Fitting a nanobody to a mixed greasy and charged patch on ribosomal protein uS8c

The chemical problem at this site was that aromatic and aliphatic side chains lay right beside charged ones, so a binder had to cover the former without burying the latter unpaired. The target was small ribosomal subunit protein uS8c from Colocasia esculenta, and the binder was a nanobody, numbered sequentially along its chain. All structures and binding changes here were computed, and none was confirmed by measurement.

Target sequence: MVRVSVLNDALKSMYNAEKRGKRQVLIRPSSKVIIKFLLVMQKHGYIGEFEYVDDHRAGKIVVELNGRLNKCGVISPRFDVGVKDIESWTERLLPSRQFGYIVLTTSAGIMDHEEARRKNVGGKVLGFFY

Starting nanobody: EVQLVESGGGLVQPGGSLRLSCAASGYTSNILIMGWYRQAPGKGREFVAAILSTGQTEYADSVKGRFTISRDNSKNTVYLQMNSLRAEDTAVYYCAALVTGDDVDRYWGQGTQVTVSS

A model of the two together, with the target as the first chain:
Amino acid sequence: MVRVSVLNDALKSMYNAEKRGKRQVLIRPSSKVIIKFLLVMQKHGYIGEFEYVDDHRAGKIVVELNGRLNKCGVISPRFDVGVKDIESWTERLLPSRQFGYIVLTTSAGIMDHEEARRKNVGGKVLGFFY
Amino acid sequence: EVQLVESGGGLVQPGGSLRLSCAASGYTSNILIMGWYRQAPGKGREFVAAILSTGQTEYADSVKGRFTISRDNSKNTVYLQMNSLRAEDTAVYYCAALVTGDDVDRYWGQGTQVTVSS
């Protein structure tokens, strides 16, 4: 069953808030996957700072938006991607090879496609942003 | 825009087979993923099967070995061959497409009813 995932909800909220010109967005609930995805986005400057807020439940995240996020989303289902397949995915999913990132879940953690290529690891496609 | 039209649903006995079709029209050159989801009464929409533009497929565990997704590139059409149908396969089946390019959007068809009943 494809249920609406918390990651999918989070990325939709971020995209919608950025599109409306909001400076912040609240994400609830939090999850480790969401936090790791946000770290990749932040590393590349697509979002500002974000802060985890412990509400003694699943947690919340406040994310600062900086106007640089054009689109983000989850890829479902999570197709297998080998290192040799990464280039094909970037060509078909991202607006160009020079802009945007694919986020993978790998045995070595959640990372962007450039890091996965450098570490020579494959995994499953999780999502994208640009 | 992309428009998706499903067909091939119907009433079938347990153990029977059906073949669903989904034809895509409009701006079809950038369809990355086509697939099938289903929704039974009172339940959420669940993933069934998907095929990537390269031919790579994925299936829900509940349908592996019974359902086969395929595509006809010349017609921008995806098919779902459903064999060994069971009562729990009864649902509205929706075609979906992920379209890339300038933006990345998912499009849905209107659905086709599949009913497995004796």
């Amino acid at each position: 069953m494809v249920r609406v995932s918390v990651l999918n909800d989070a990325l939709k909220s971020m995209y919608n808030a950025e599109k409306r010109g909001k400076r912040q967005v609240l994400i609830r609930p939090s999850s480790k996957v969401i936090i790791k995805f946000l770290l990749v986005m932040q590393k590349h400057g697509y979002i500002g700072e974000f802060e985890y807020v412990d509400d003694h439940r699943a947690g919340k995240i406040v994310v600062e938006l900086n106007g640089r996020l054009n689109k983000c989303g989850v890829i479902s289902p999570r197709f297998d991607v080998g290192v040799k397949d990464i280039e094909s995915w970037t060509e078909r999913l991202l607006p160009s090879r020079q802009f945007g990132y694919i986020v993978l879940t790998t045995s070595a953690g959640i990372m962007d496609h450039e890091e996965a290529r450098r570490k020579n690891v494959g995994g499953k496609v999780l999502g994208f942003f640009y | 825009e992309v428009q998706l039209v499903e067909s091939g649903g119907g009433l079938v006995q347990p153990g029977g087979s059906l073949r669903l079709s989904c034809a895509a029209s409009g701006y079809t050159s950038n369809i990355l993923i086509m697939g099938w989801y289903r929704q039974a009464p009172g339940k959420g929409r669940e993933f069934v099967a998907a095929i990537l533009s390269t031919g790579q497929t994925e299936y829900a565990d509940s349908v592996k070995g019974r359902f086969t997704i395929s595509r006809d590139n010349s017609k921008n059409t995806v098919y779902l061959q459903m064999n060994s149908l069971r009562a729990e396969d009864t649902a509205v089946y929706y075609c979906a497409a992920l379209v890339t390019g300038d933006d990345v959007d998912r499009y849905w068809g209107q659905g086709t009813q599949v009913t497995v009943s004796s």

In the starting model, the nanobody's CDR1, CDR2 and framework met the target's P77, F79 and D80 in a loop, and W89 and R92 in a helix. CDR3 reached the target's L93 and the strand residues K71, F128 and Y130. Every substitution below was in the nanobody, made on the best design so far, which I call the working design.

I33P+L52P was predicted to reduce binding greatly. I33 in CDR1 and L52 in CDR2 had both rested against the target's F79, with L52 also reaching W89, and the variant had no reliable pose. Prolines could have both shrunk that greasy contact and distorted the loops.

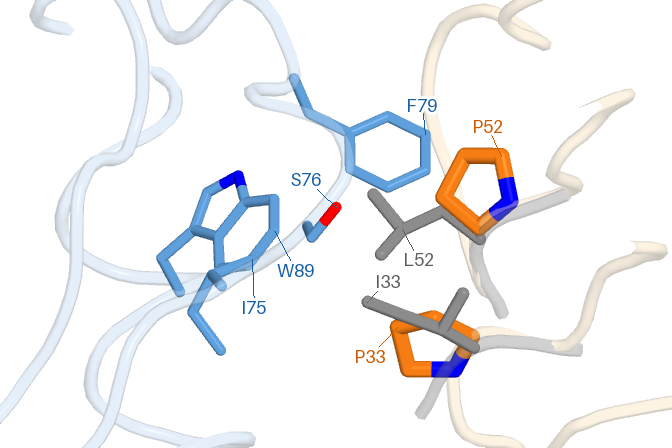
I33P+L52P laid onto the earlier pose near target F79 and W89, with old side chains gray, new ones orange and target residues blue. These views use one predicted model apiece and draw its polar contacts as dashes; the discussion ignores those that don't recur across predictions.

D105W gave a much weaker predicted binder than the working design. This CDR3 aspartate had formed a salt bridge with the target's K71, and with tryptophan no convincing complex emerged. Losing the charge, adding bulk, or both probably accounted for it.

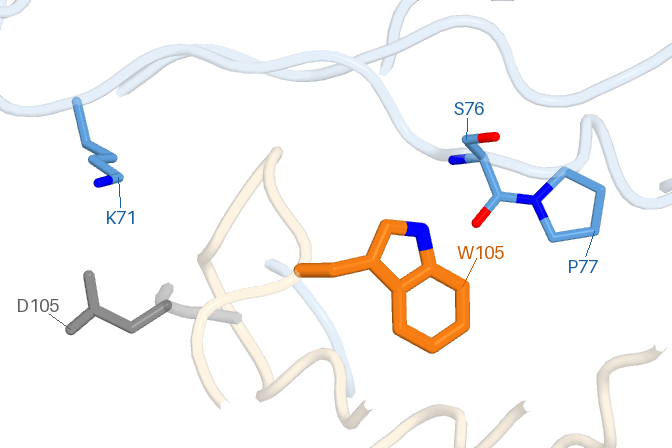
D105W laid onto the earlier pose near target K71, S76 and P77.

L98M came out stronger in the prediction and became the working design. In CDR3, leucine had only grazed the target's I75, whereas the longer, flexible methionine settled against it, plausibly filling space better. The loop's polar contacts also shifted: D103 left the target's K71 for Y15 and K19, D102 replaced V104 in a backbone hydrogen bond to K71, and T100 lost its bond to the R92 backbone.

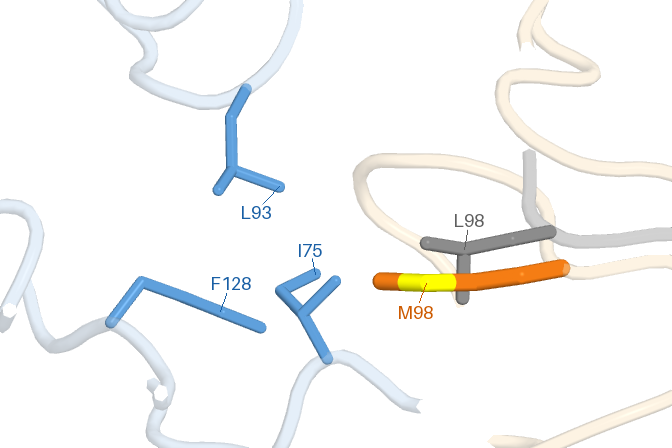
L98M near target I75, L93 and F128.

With L32M+A50L, the nanobody was expected to bind far less tightly. L32 in CDR1 had leaned on the target's R92, and A50 in CDR2 on P77. The variant could not be placed with confidence. Leucine may have crowded the proline, but neither change was tested alone.

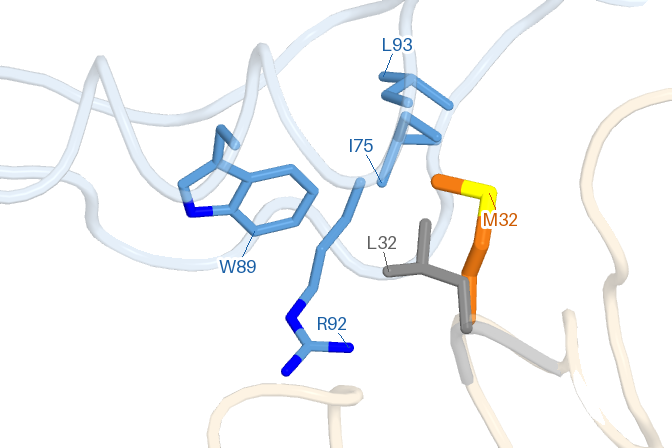
L32M laid onto the earlier pose near target W89, R92 and L93.

The L52I+T57I variant was predicted to bind less strongly than the working design. In CDR2, I52 still touched the target's F79 and W89, and position 57 still only brushed F79, so the contacts did not explain the drop.

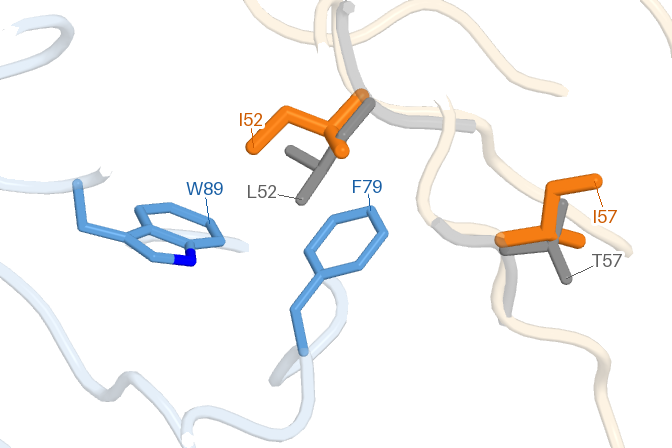
L52I+T57I near target F79 and W89.

Built into the working design, L32G loosened predicted binding sharply. The leucine had lain against the target's R92, and glycine left no dependable pose. This single change suggested that position 32 needed a substantial side chain, to cover the arginine's hydrocarbon stem or to steady CDR1.

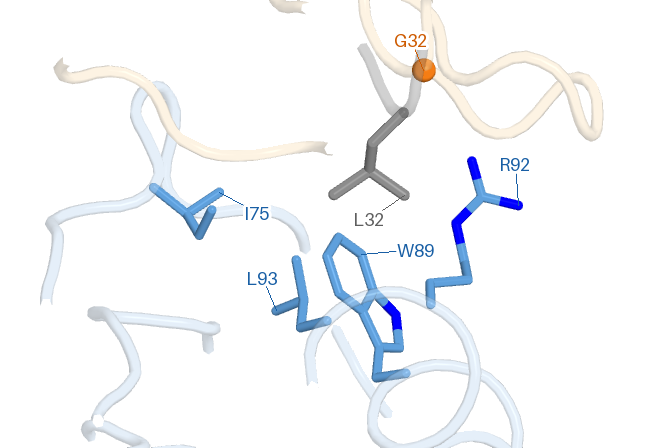
L32G near target W89, R92 and L93.

L52K+D102Y cut predicted binding severely. K52 still lay against the target's F79 and W89, but brought a charge to a greasy spot, which was probably costly. In CDR3, the backbone hydrogen bond from position 102 moved from the target's K71 to Y130. D103 lost its links to Y15 and K19, and D105 a salt bridge to K12. New contacts from the nanobody's L32, Y37 and T100 evidently did not compensate.

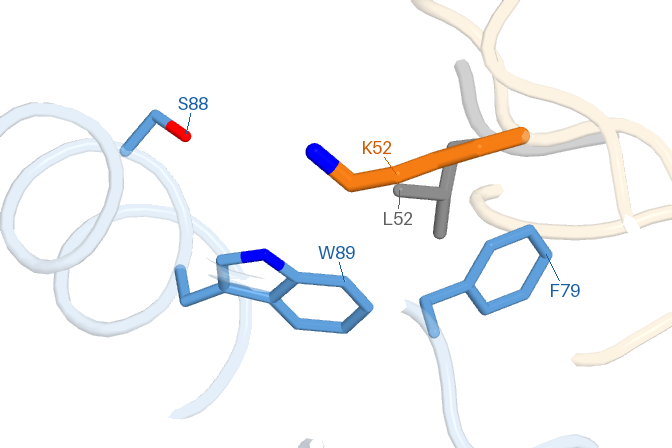
L52K near target F79, S88 and W89.

I33P+D102E was a far weaker binder in the modelling, with no trustworthy pose. I33 had touched the target's F79, and D102 had bonded to K71 through its backbone. Since glutamate kept both charge and backbone, the proline was the likelier cause, though it was not isolated.

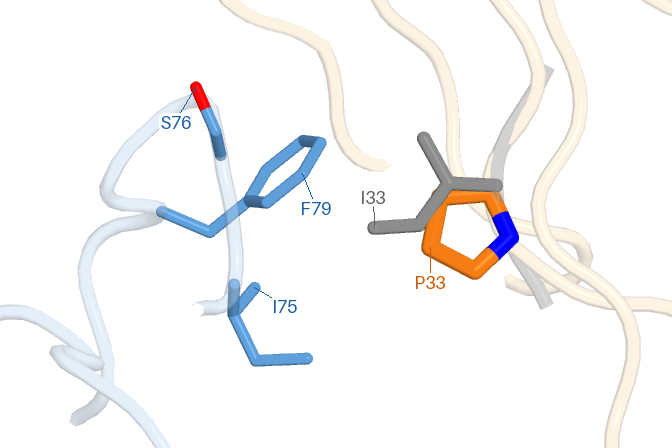
I33P laid onto the earlier pose near target I75, S76 and F79.

L32A+T100S was computed to be much weaker than the working design. L32 had covered the target's R92, and T100 in CDR3 had touched L93. Both substitutions trimmed carbon facing that helix, and no credible complex remained, in keeping with the glycine result at position 32.

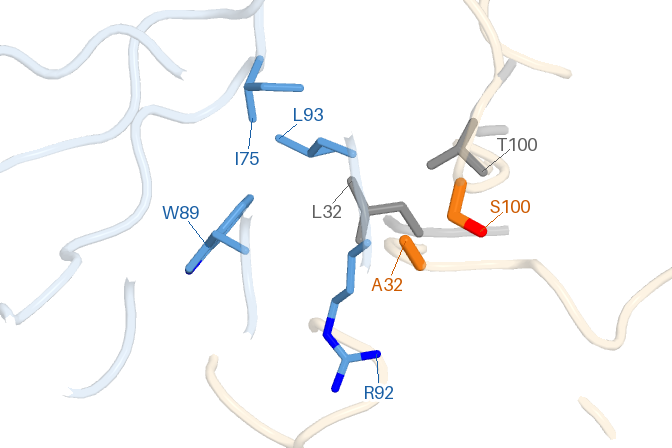
L32A+T100S near target W89, R92 and L93.

With R106P, binding was expected to be less tight. By this stage the CDR3 arginine made only glancing contact with the target's S76, and proline merely skimmed M1. D103 lost its hydrogen bond to the target's Y15 and salt bridge to K19, so proline may have acted by reshaping the loop.

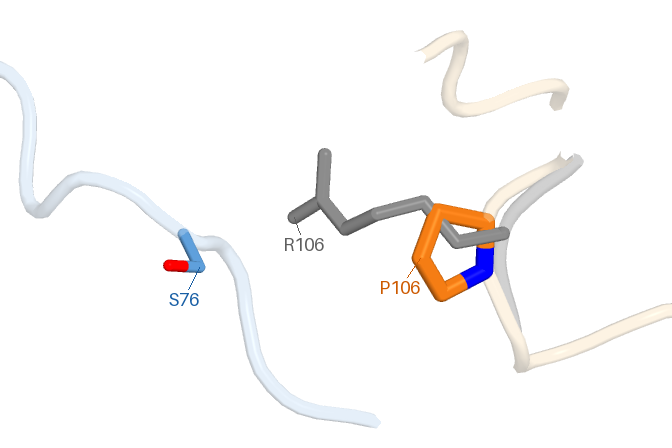
R106P near target S76.

The Q56R+E58Q variant was predicted to bind far less strongly. Both original CDR2 residues had touched the target's F79 and hydrogen bonded to the D80 backbone, and E58 also met P77. Moving toward positive charge looked attractive on paper, because E58 sat near the like charge of D80, yet no reliable pose resulted. The existing fit may have mattered more than that repulsion.

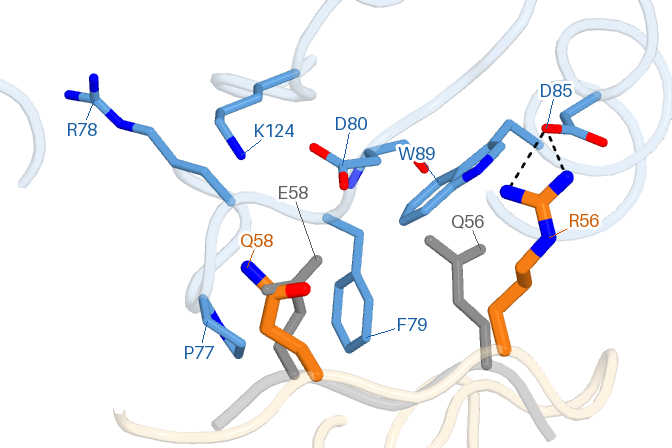
Q56R+E58Q near target P77, F79 and D80.

Introducing I33E loosened computed binding drastically. Isoleucine had given the target's F79 a hydrocarbon neighbour, and with glutamate the complex could not be confidently modelled. A carboxylate is expensive to strip of water, and a phenyl ring offers little in return, which likely explained the loss.

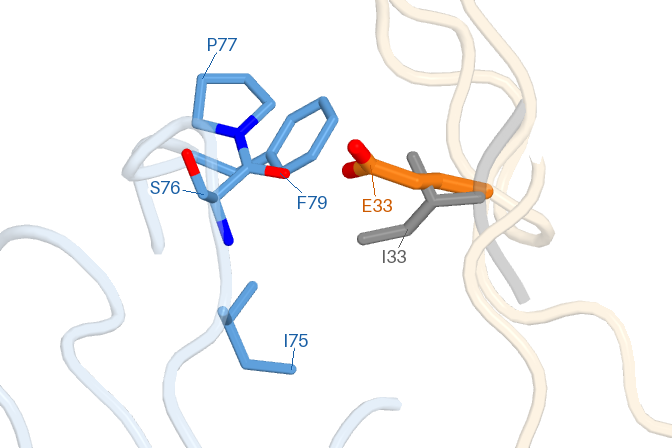
I33E laid onto the earlier pose near target P77 and F79.

L32F+R106Y improved predicted binding and was carried forward. F32 kept the leucine's contact with the target's R92 and added W89, a good setting for an aromatic ring. Y106 hydrogen bonded to the backbone of S76, which arginine had only grazed. The nanobody's framework Y37 also bonded to S76, T100 met R92, and D103 returned from Y15 and K19 to K71, while D102 lost its bond there. Neither substitution could be credited alone.

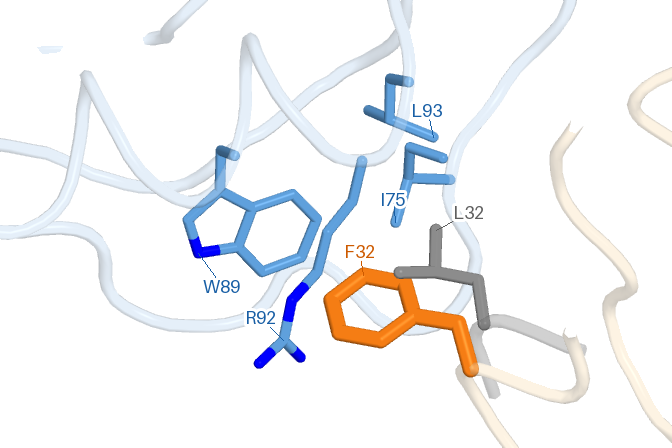
L32F near target W89, R92 and L93.

I33K+A50D made a far weaker predicted binder, again without a dependable pose. The substitutions put charges where the nanobody had met the target's F79 and P77 with hydrocarbon. As with I33E, burying charge against nonpolar rings was the probable trouble.

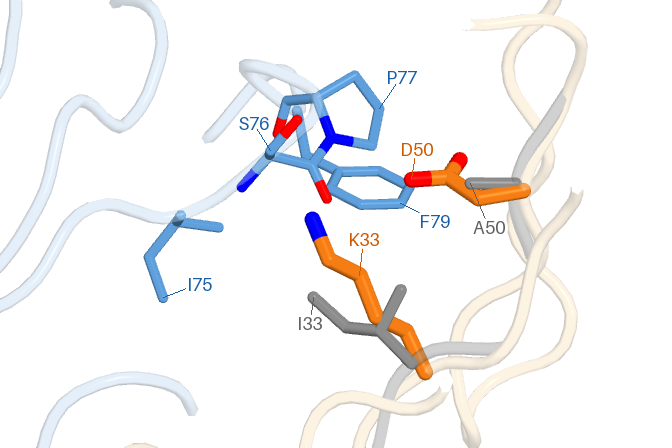
I33K+A50D laid onto the earlier pose near target P77 and F79.

S53D+M98L was predicted to be stronger and became the working design. In CDR2, serine's hydrogen bond to the target's R92 became a salt bridge from aspartate, and the nanobody's A50 gained contact with F79. Restoring leucine at 98 reduced methionine's contacts with the target's I75 and L93 to light touches. The salt bridge was thus the more plausible source of the gain, although S53D was never tried alone.

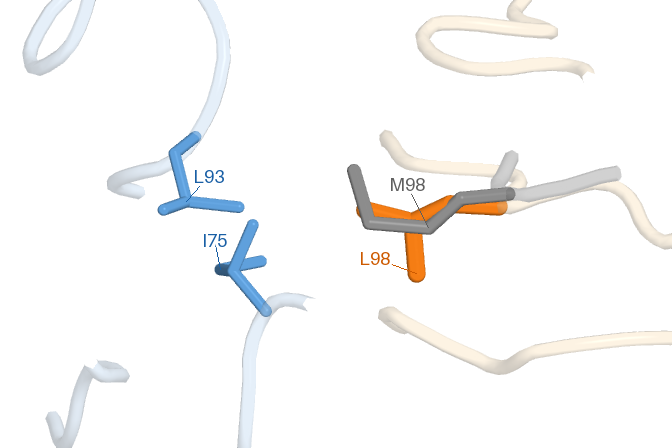
M98L near target I75 and L93.

With A50W+T54W, the nanobody was expected to bind much less tightly. In CDR2, W50 still met the target's P77 and F79, and W54 reached S88, W89 and R92, where threonine had only brushed R92. However, Y37 lost its hydrogen bond to the target's S76, and E58 came away from P77. The large rings may have pushed the neighbouring contacts apart.

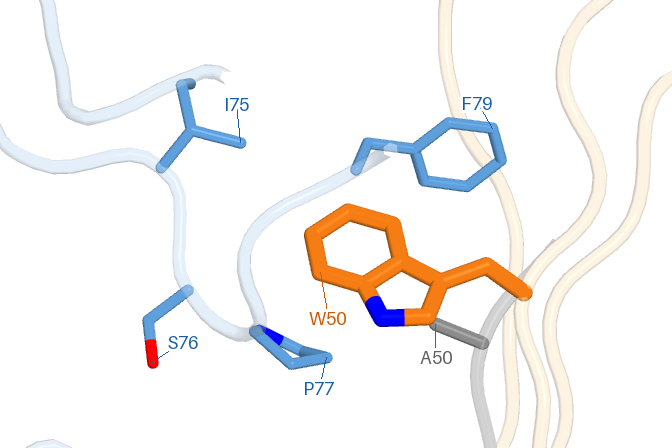
A50W near target S76, P77 and F79.

The best design overall was therefore the one reached with S53D+M98L, which differed from the start by L32F+S53D+R106Y. It had a confidently modelled interface and was predicted to bind far better than the starting nanobody.

Final nanobody: EVQLVESGGGLVQPGGSLRLSCAASGYTSNIFIMGWYRQAPGKGREFVAAILDTGQTEYADSVKGRFTISRDNSKNTVYLQMNSLRAEDTAVYYCAALVTGDDVDYYWGQGTQVTVSS

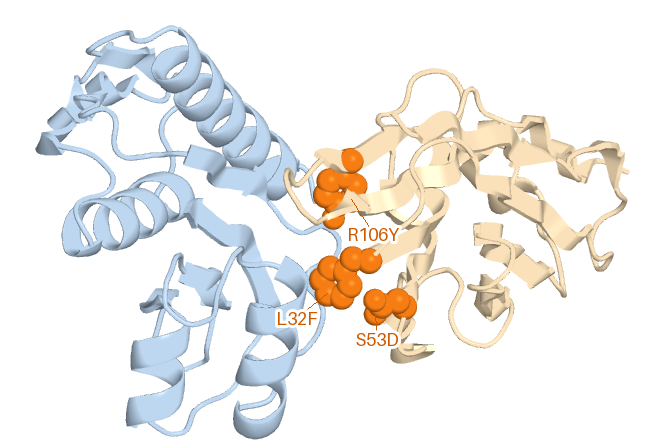
The final complex, with the target pale blue, the nanobody pale orange and the side chains that differ from the start as orange spheres.

For this target, the predictions favored a nonpolar cover over P77, F79 and W89, supplied by the nanobody's I33, F47, L52 and a small A50, with Q56 and E58 retained beside the target's D80. They favored a large hydrophobic residue at 32, phenylalanine in the best design, against the target's W89 and R92. Acidic side chains belonged opposite the target's basic ones, with D53 facing R92 and D103 and D105 facing K71, while tyrosines at 37 and 106 hydrogen bonded to the target's S76. The things to avoid, with the caveat that many were tested only in pairs, were charge at 33, 50 or 52, bulk at 50, a tiny residue at 32, tryptophan in place of D105, and prolines in the contacting loops.